# Substitutions in a minibinder against RusA

The target is the crossover junction endodeoxyribonuclease RusA from Hyphomicrobiales.

Target sequence: MLKLDLPFPPSVNGLYRNGGMKKGRHRTARYKAWVREASLCVGEVHRKAMSAYSLLIVLKRPDRRMRDLGNYEKAISDLLVSHGVVRDDSDCCSLMMKWHDAMDGAGMVSSPTGASCVVSECLVIVQQEPTDRSSLS

Starting binder: QEEVLSVSREDLRDILADLGLPEEAASLNVERDGAVFAFDENDRLMGRRQLSPSDRFLLVEILRFFAMIYGDPARVRIQ

The predicted pose of the binder on its target:
């Protein structure tokens, strides 16, 4: 398995803004900052160019706001593709996303005795599946 | 009350390595209190780890994820 600990991603609704008189869209400041921070968490050990992979995403809520879980997948998948962790996001075979039950926010510590004082805001597990192409025949 | 999961030996080995438990273990028990026990093929204890509630939650979700991947019906044939 491949394991990544990332900062809490921006919502899909917060990735792009229209450029006004320019006809294209551009990345928001929030998304650019997140990509810069998250990219520091990706090393050469992670760059496996996986195809036929499955994805587990476990998120700690950064606050008590109501949040749609599915809105937080896009930034993570695009980061994995851009860094060559996976070959392409169309190769994803299955996706599991969960809120972490024990977290009230990014500042929560698990114990005064624990080595788990480091709060993982976003855990990503990438699992290579067998490259079974029986459906191509 | 108990959840029994089937995971590949390769996935079990990866989990054992991540926990710092003997990689040759044949099974794991994850207790409600966060104790994790590794056993050999003869159900003899090989090692133990204590997890925080947060780490226990993550381990269980990873195990469910690996079990979901191996739920492919095309790999099971009844002759």
């Amino acid at each position: 398995m491949l394991k990544l600990d990332l900062p809490f991603p921006p919502s899909v609704n917060g990735l792009y803004r229209n450029g006004g008189m320019k006809k294209g869209r551009h990345r928001t400041a929030r998304y650019k900052a997140w990509v810069r921070e998250a990219s520091l968490c990706v090393g050469e050990v992670h760059r496996k160019a996986m195809s036929a992979y499955s994805l587990l995403i476990v998120l700690k809520r950064p606050d008590r706001r109501m949040r749609d879980l599915g809105n937080y997948e896009k930034a993570i998948s695009d980061l994995l593709v851009s860094h060559g962790v996976v070959r392409d996001d169309s190769d994803c075979c299955s996706l599991m996303m969960k809120w972490h039950d024990a977290m009230d926010g990014a500042g929560m510590v698990s114990s005064p005795t624990g080595a788990s004082c480091v709060v993982s805001e976003c855990l990503v597990i990438v699992q290579q599946e067998p490259t079974d192409r029986s459906s191509l025949s | 009350q108990e959840e029994v999961l089937s995971v590949s030996r390769e996935d079990l080995r990866d989990i054992l390595a991540d926990l710092g438990l003997p990689e040759e273990a044949a099974s794991l028990n994850v207790e409600r209190d966060g104790a994790v026990f590794a056993f050999d093929e003869n159900d003899r204890l090989m090692g133990r780890r204590q997890l925080s509630p947060s780490d226990r939650f993550l381990l269980v979700e990873i195990l469910r994820f690996f079990a979901m991947i191996y739920g492919d019906p095309a790999r099971v044939r009844i002759q």

All structures and binding changes here are computed predictions, not measurements.

## 1. D18→E + F65→L

Binder D18, in helix 1, touches target M1 and pairs with K3. Binder F65, in helix 2, lies against target S54, L55, L56, M96, I125 and Q127. What happens when both change?

Prediction: The mutant ranks far lower, with no reliable placement. Leucine may underfill this largely hydrophobic patch, though D18→E could contribute.

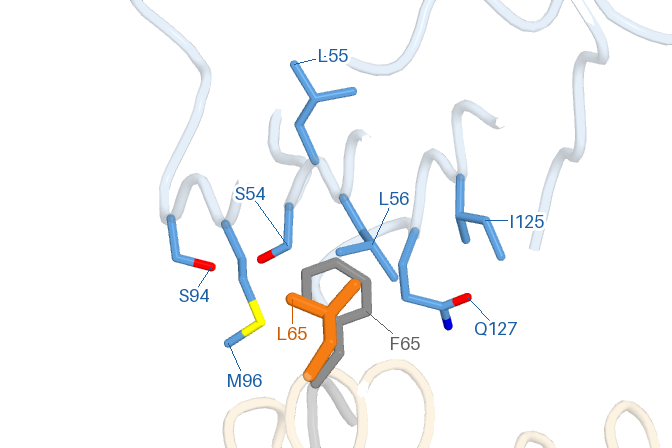
F65→L beside target L56, M96 and I125, with the old side chain gray, the new one orange and target residues blue. In every panel, a dashed line is a polar contact in that particular model; only those that persist from model to model count as bonds in the text.

## 2. D11→N + F66→L

Binder D11 hydrogen-bonds to target Q127, while F66 rests on target M1 and Q127. How do an amide and a smaller hydrophobe fare?

Prediction: The pair is helpful and becomes the parent. N11 only grazes the target, L66 keeps both neighbors, and binder I62 gains target M1. Less bulk may let the helix settle, but neither substitution is isolated.

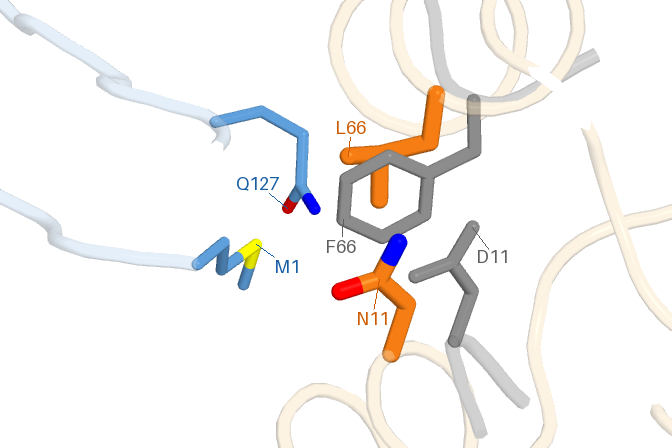
F66→L and D11→N near target M1 and Q127.

## 3. P53→L + F65→Y

Binder P53 brushes target A102, and F65 occupies the patch around target L56. What do leucine and an added hydroxyl do?

Prediction: They are very damaging, leaving the binding mode uncertain. Burying a hydroxyl may be costly, although P53→L could also disturb helix 2.

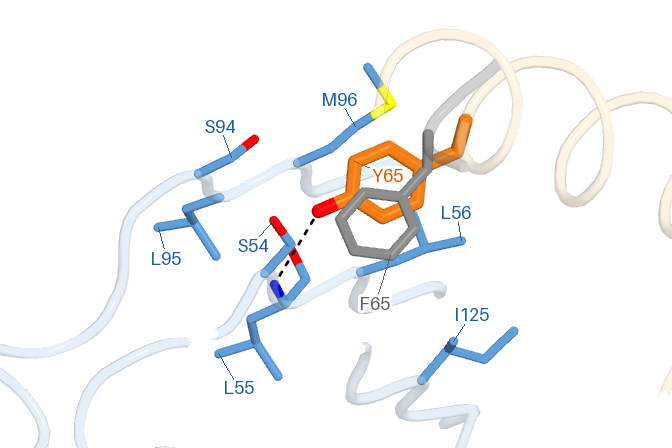
F65→Y among target L56, M96 and I125.

## 4. I62→H + I69→T

In helix 2, binder I62 contacts target M1, L123 and I125, and I69 contacts target S54, Q127 and E129. What if both become more polar?

Prediction: The mutant is far less likely to bind, by the model, and finds no convincing position. Both sites probably rely on nonpolar contact.

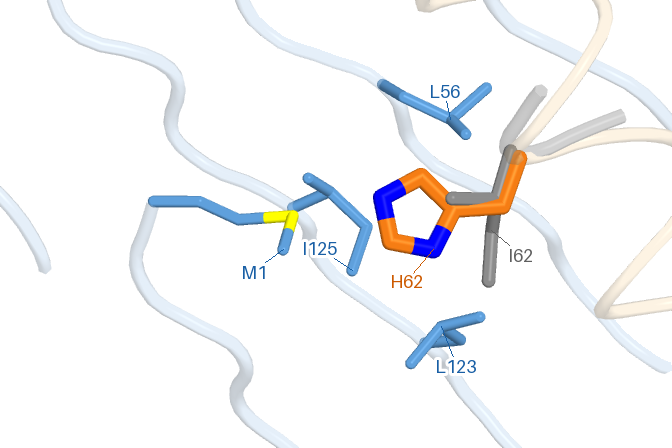
I62→H near target M1, L123 and I125.

## 5. N11→H + D14→W

Binder N11 skims target M1 and Q127, while D14 touches M1 and hydrogen-bonds to its backbone. How do rings compare?

Prediction: They rank lower. H11 hydrogen-bonds to target Q127, and W14 lies on target M1 and K3 without the backbone bond. Binder I62, L66 and I69 each lose contact area, suggesting that the added bulk disturbs helix 2.

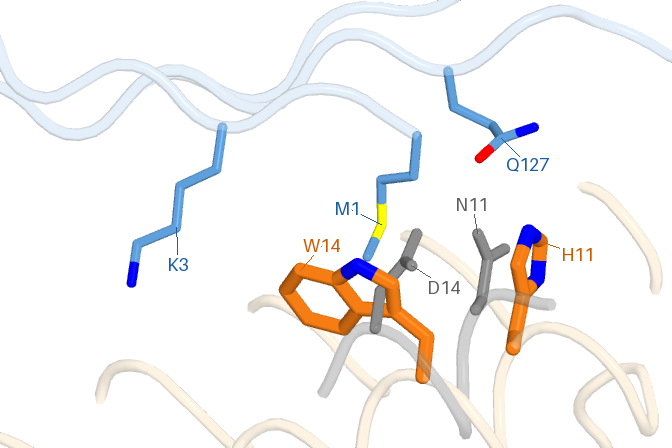
D14→W and N11→H beside target M1, K3 and Q127.

## 6. F65→Q + I69→H

Binder F65 and I69, a turn apart, both touch target S54 and Q127. What follows from polar replacements?

Prediction: The result is very harmful, with no dependable arrangement. Glutamine is probably a poor match for target L56, M96 and I125, though histidine may share the blame.

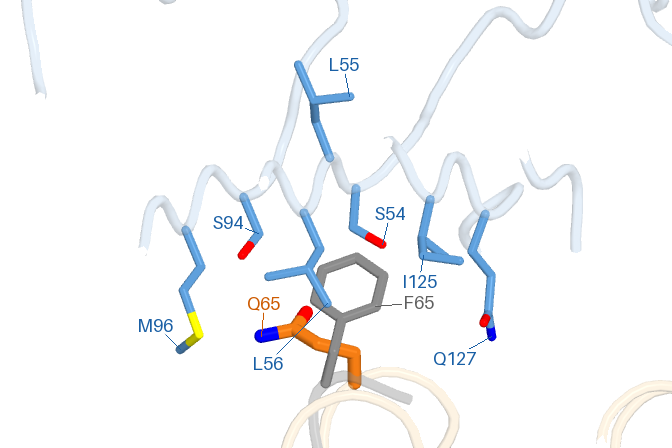
F65→Q amid target L56, M96 and I125.

## 7. F57→H + E61→P

Binder F57 leans on target H100 and D101, and E61 forms a salt bridge with target K98. What do histidine and proline bring?

Prediction: They are harmful. H57 keeps only D101, P61 touches K98 without a charge pair, and the binder shifts, pulling its I62 off the target. Proline may also distort helix 2.

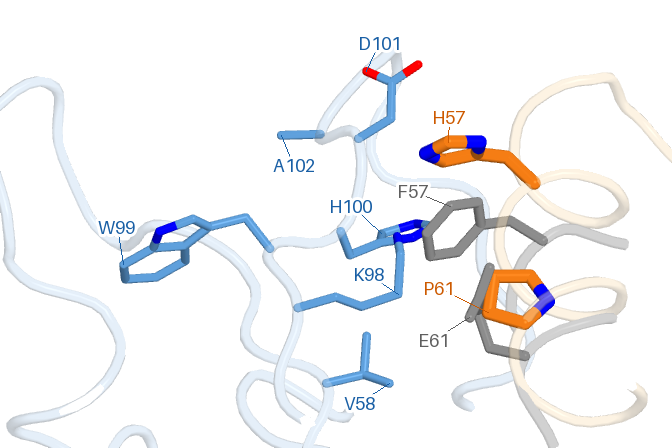
F57→H and E61→P near target K98, H100 and D101.

## 8. N11→T + F57→M

Binder N11 lightly touches target M1 and Q127, and F57 covers target H100 and D101. How do threonine and methionine compare?

Prediction: Binding is less likely, by the model. T11 makes no lasting contact, M57 retains only H100, and binder L58 loses H100. A flat ring may suit this loop better than a flexible chain.

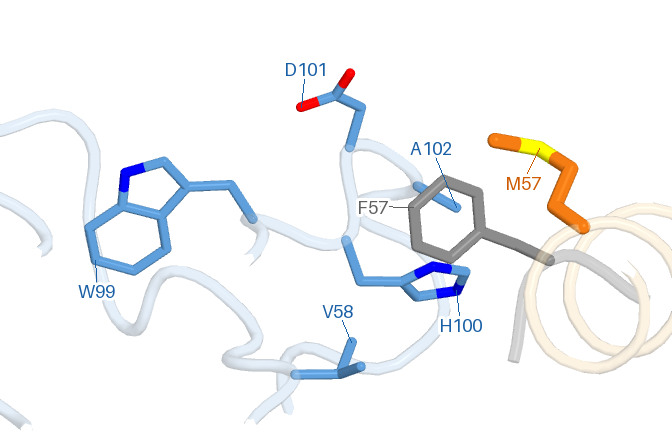
F57→M beside target H100 and D101.

## 9. I15→T + D18→E

In the parent, binder I15 grazes target M1, and D18 grazes M1 and K3. Do these marginal positions matter?

Prediction: The changes are damaging. T15 leaves the target, E18 only brushes K3, and binder D14 loses its bond to the target M1 backbone. These residues may help position D14.

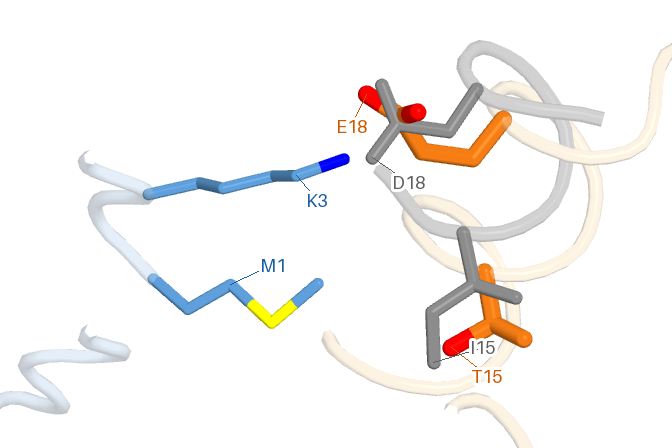
D18→E and I15→T near target M1 and K3.

## 10. S54→D + P73→G

Binder S54, early in helix 2, hydrogen-bonds to target H100 through backbone and side chain. Binder P73 sits in a loop without steady target contact. What do aspartate and glycine do?

Prediction: They are strongly advantageous, and this mutant becomes the parent. D54 keeps the backbone bond and rests against H100, despite the nearby negative charge of target D104. G73 stays off the target. Aspartate may stabilize the helix start, or glycine relax the loop; the contacts alone do not explain the gain.

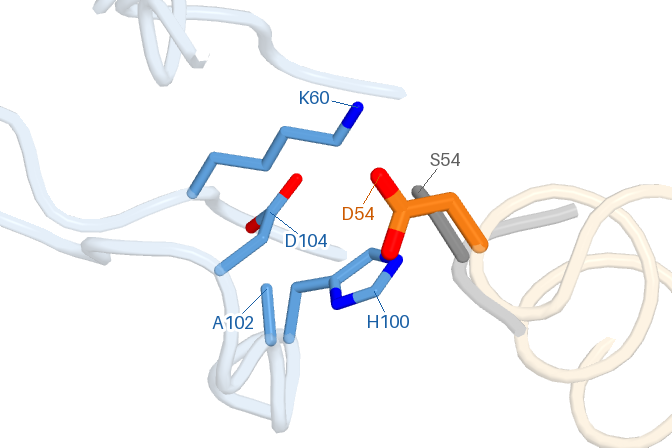
S54→D with target K60, H100 and D104.

## 11. L58→E + I69→T

Binder L58 nestles against target V58, H100 and L123, while I69 touches target S54 and Q127. What if both gain polarity?

Prediction: The mutant ranks far lower. E58 keeps only L123 and approaches the like-charged target E121. T69 loses its hold, and binder M68 leaves target M96. Repulsion and lost hydrophobic packing are plausible causes.

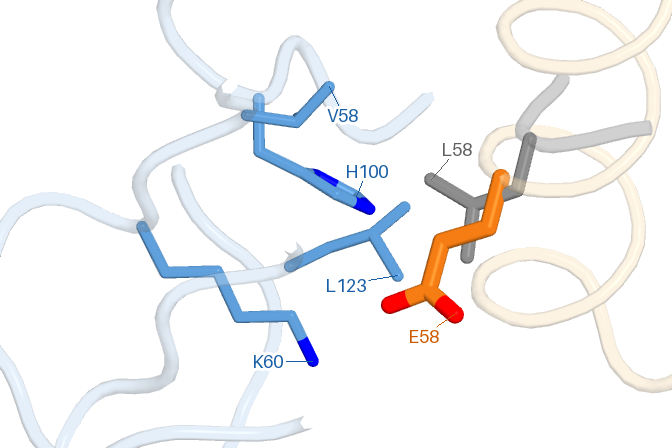
L58→E near target V58, H100 and L123.

## 12. D54→N + I62→L

Binder D54 meets target H100 near D104, and I62 touches target M1, L123 and I125. How do close chemical relatives perform?

Prediction: They are harmful. N54 still hydrogen-bonds to H100, but the backbone bond is gone. L62 misses L123, and binder D14 releases target M1. Exact side-chain shape may matter, and removing the charge near D104 does not rescue the pair.

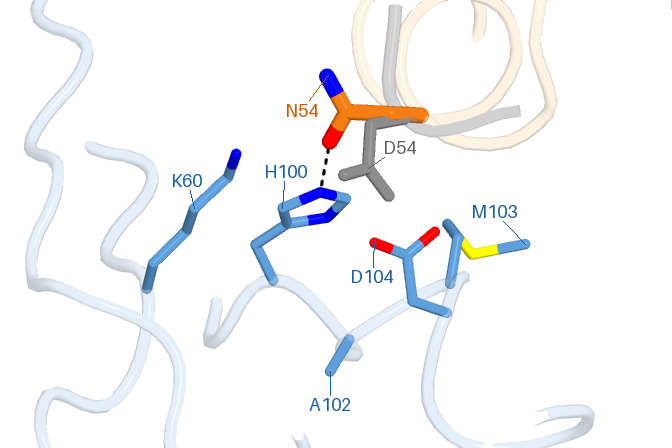
D54→N beside target H100 and D104.

## 13. D54→V + E61→D

Binder D54 bonds through its backbone to target H100, and E61 pairs with target K98. What about valine and a shorter acid?

Prediction: The model finds binding less likely. V54 touches H100 without the bond, while D61 keeps the salt bridge. The binder shifts, and its I62 loses target M1 and L123, perhaps because the shorter acid draws the helix out of position.

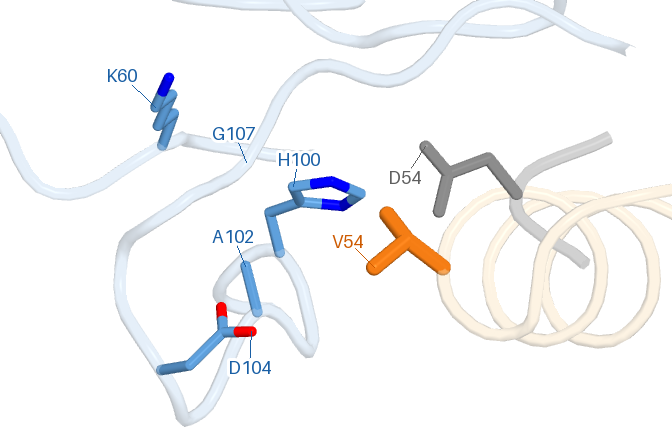
D54→V near target H100 and D104.

## 14. D14→V + I69→S

Binder D14 hydrogen-bonds to the target M1 backbone, and I69 lies on target S54 and Q127. What does swapping their polarities do?

Prediction: It is damaging. V14 touches M1 but cannot bond through its side chain, S69 falls short of the target, and binder M68 loses target M96. New hydrogen bonds from binder N11 to target M1 and Q127 apparently do not compensate.

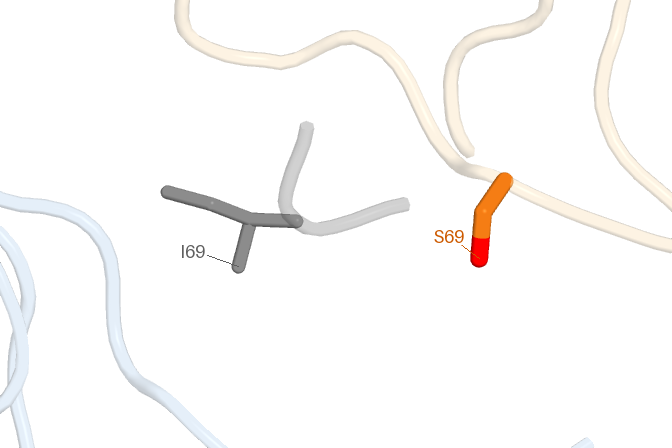
I69→S, with the old binder overlaid on the new pose and no target residue close enough to draw.

## 15. D72→T + Q79→N

Binder loop residues D72 and Q79 make no steady target contact. What happens when they change?

Prediction: The pair is harmless, ranking about level with the parent, which stays. Neither new residue engages the target, which probably explains the indifference.

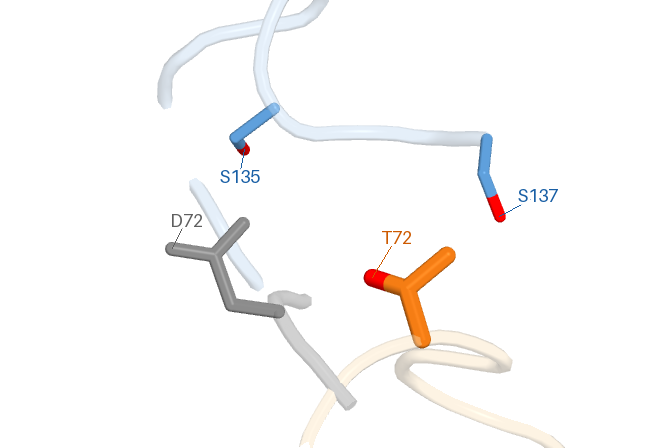
D72→T near target S135 and S137, with the old binder overlaid on the new pose.

## 16. I15→P + F57→L

Binder I15 brushes target M1, and F57 lies on target H100 and D101. How do proline and leucine fare?

Prediction: They rank lower. P15 presses on M1, and L57 keeps only H100. Binder L58 trades target H100 for V118 and V119, while binder I62 loses target M1 and L123. Losing the ring or straining helix 1 could be responsible.

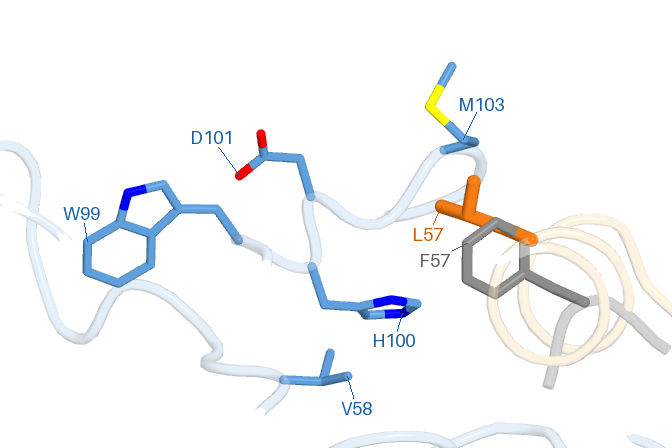
F57→L beside target H100 and D101.

## What does this target want from a binder?

The best design is mutant 10, carrying D11→N + F66→L + S54→D + P73→G. It ranks far above the start, with a confidently predicted interface.

Final binder: QEEVLSVSRENLRDILADLGLPEEAASLNVERDGAVFAFDENDRLMGRRQLSPDDRFLLVEILRFLAMIYGDGARVRIQ

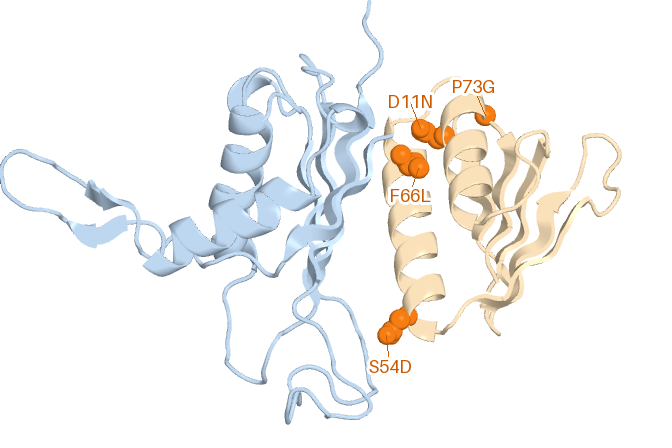
The final complex, with the target pale blue, the binder pale orange and side chains that differ from the start as orange spheres.

The predictions favor a hydrophobic face on binder helix 2 laid across the target's strands. Binder F65 covers target L56, M96 and I125, and every mutant replacing it loses a reliable placement. Around it, binder L58, I62, L66, M68 and I69 supply aliphatic packing, while F57 sets a ring against target H100.

At the edges, the model prefers binder D54 at target H100, E61 reaching target K98, and D14 bonding to the target M1 backbone. Binder positions 72 and 79 appear permissive.

The predictions disfavor polar residues on the hydrophobic face, an acid near target E121, bulky rings at binder 11 and 14, and prolines within the helices. Because substitutions always come in pairs, each single-position preference remains an inference.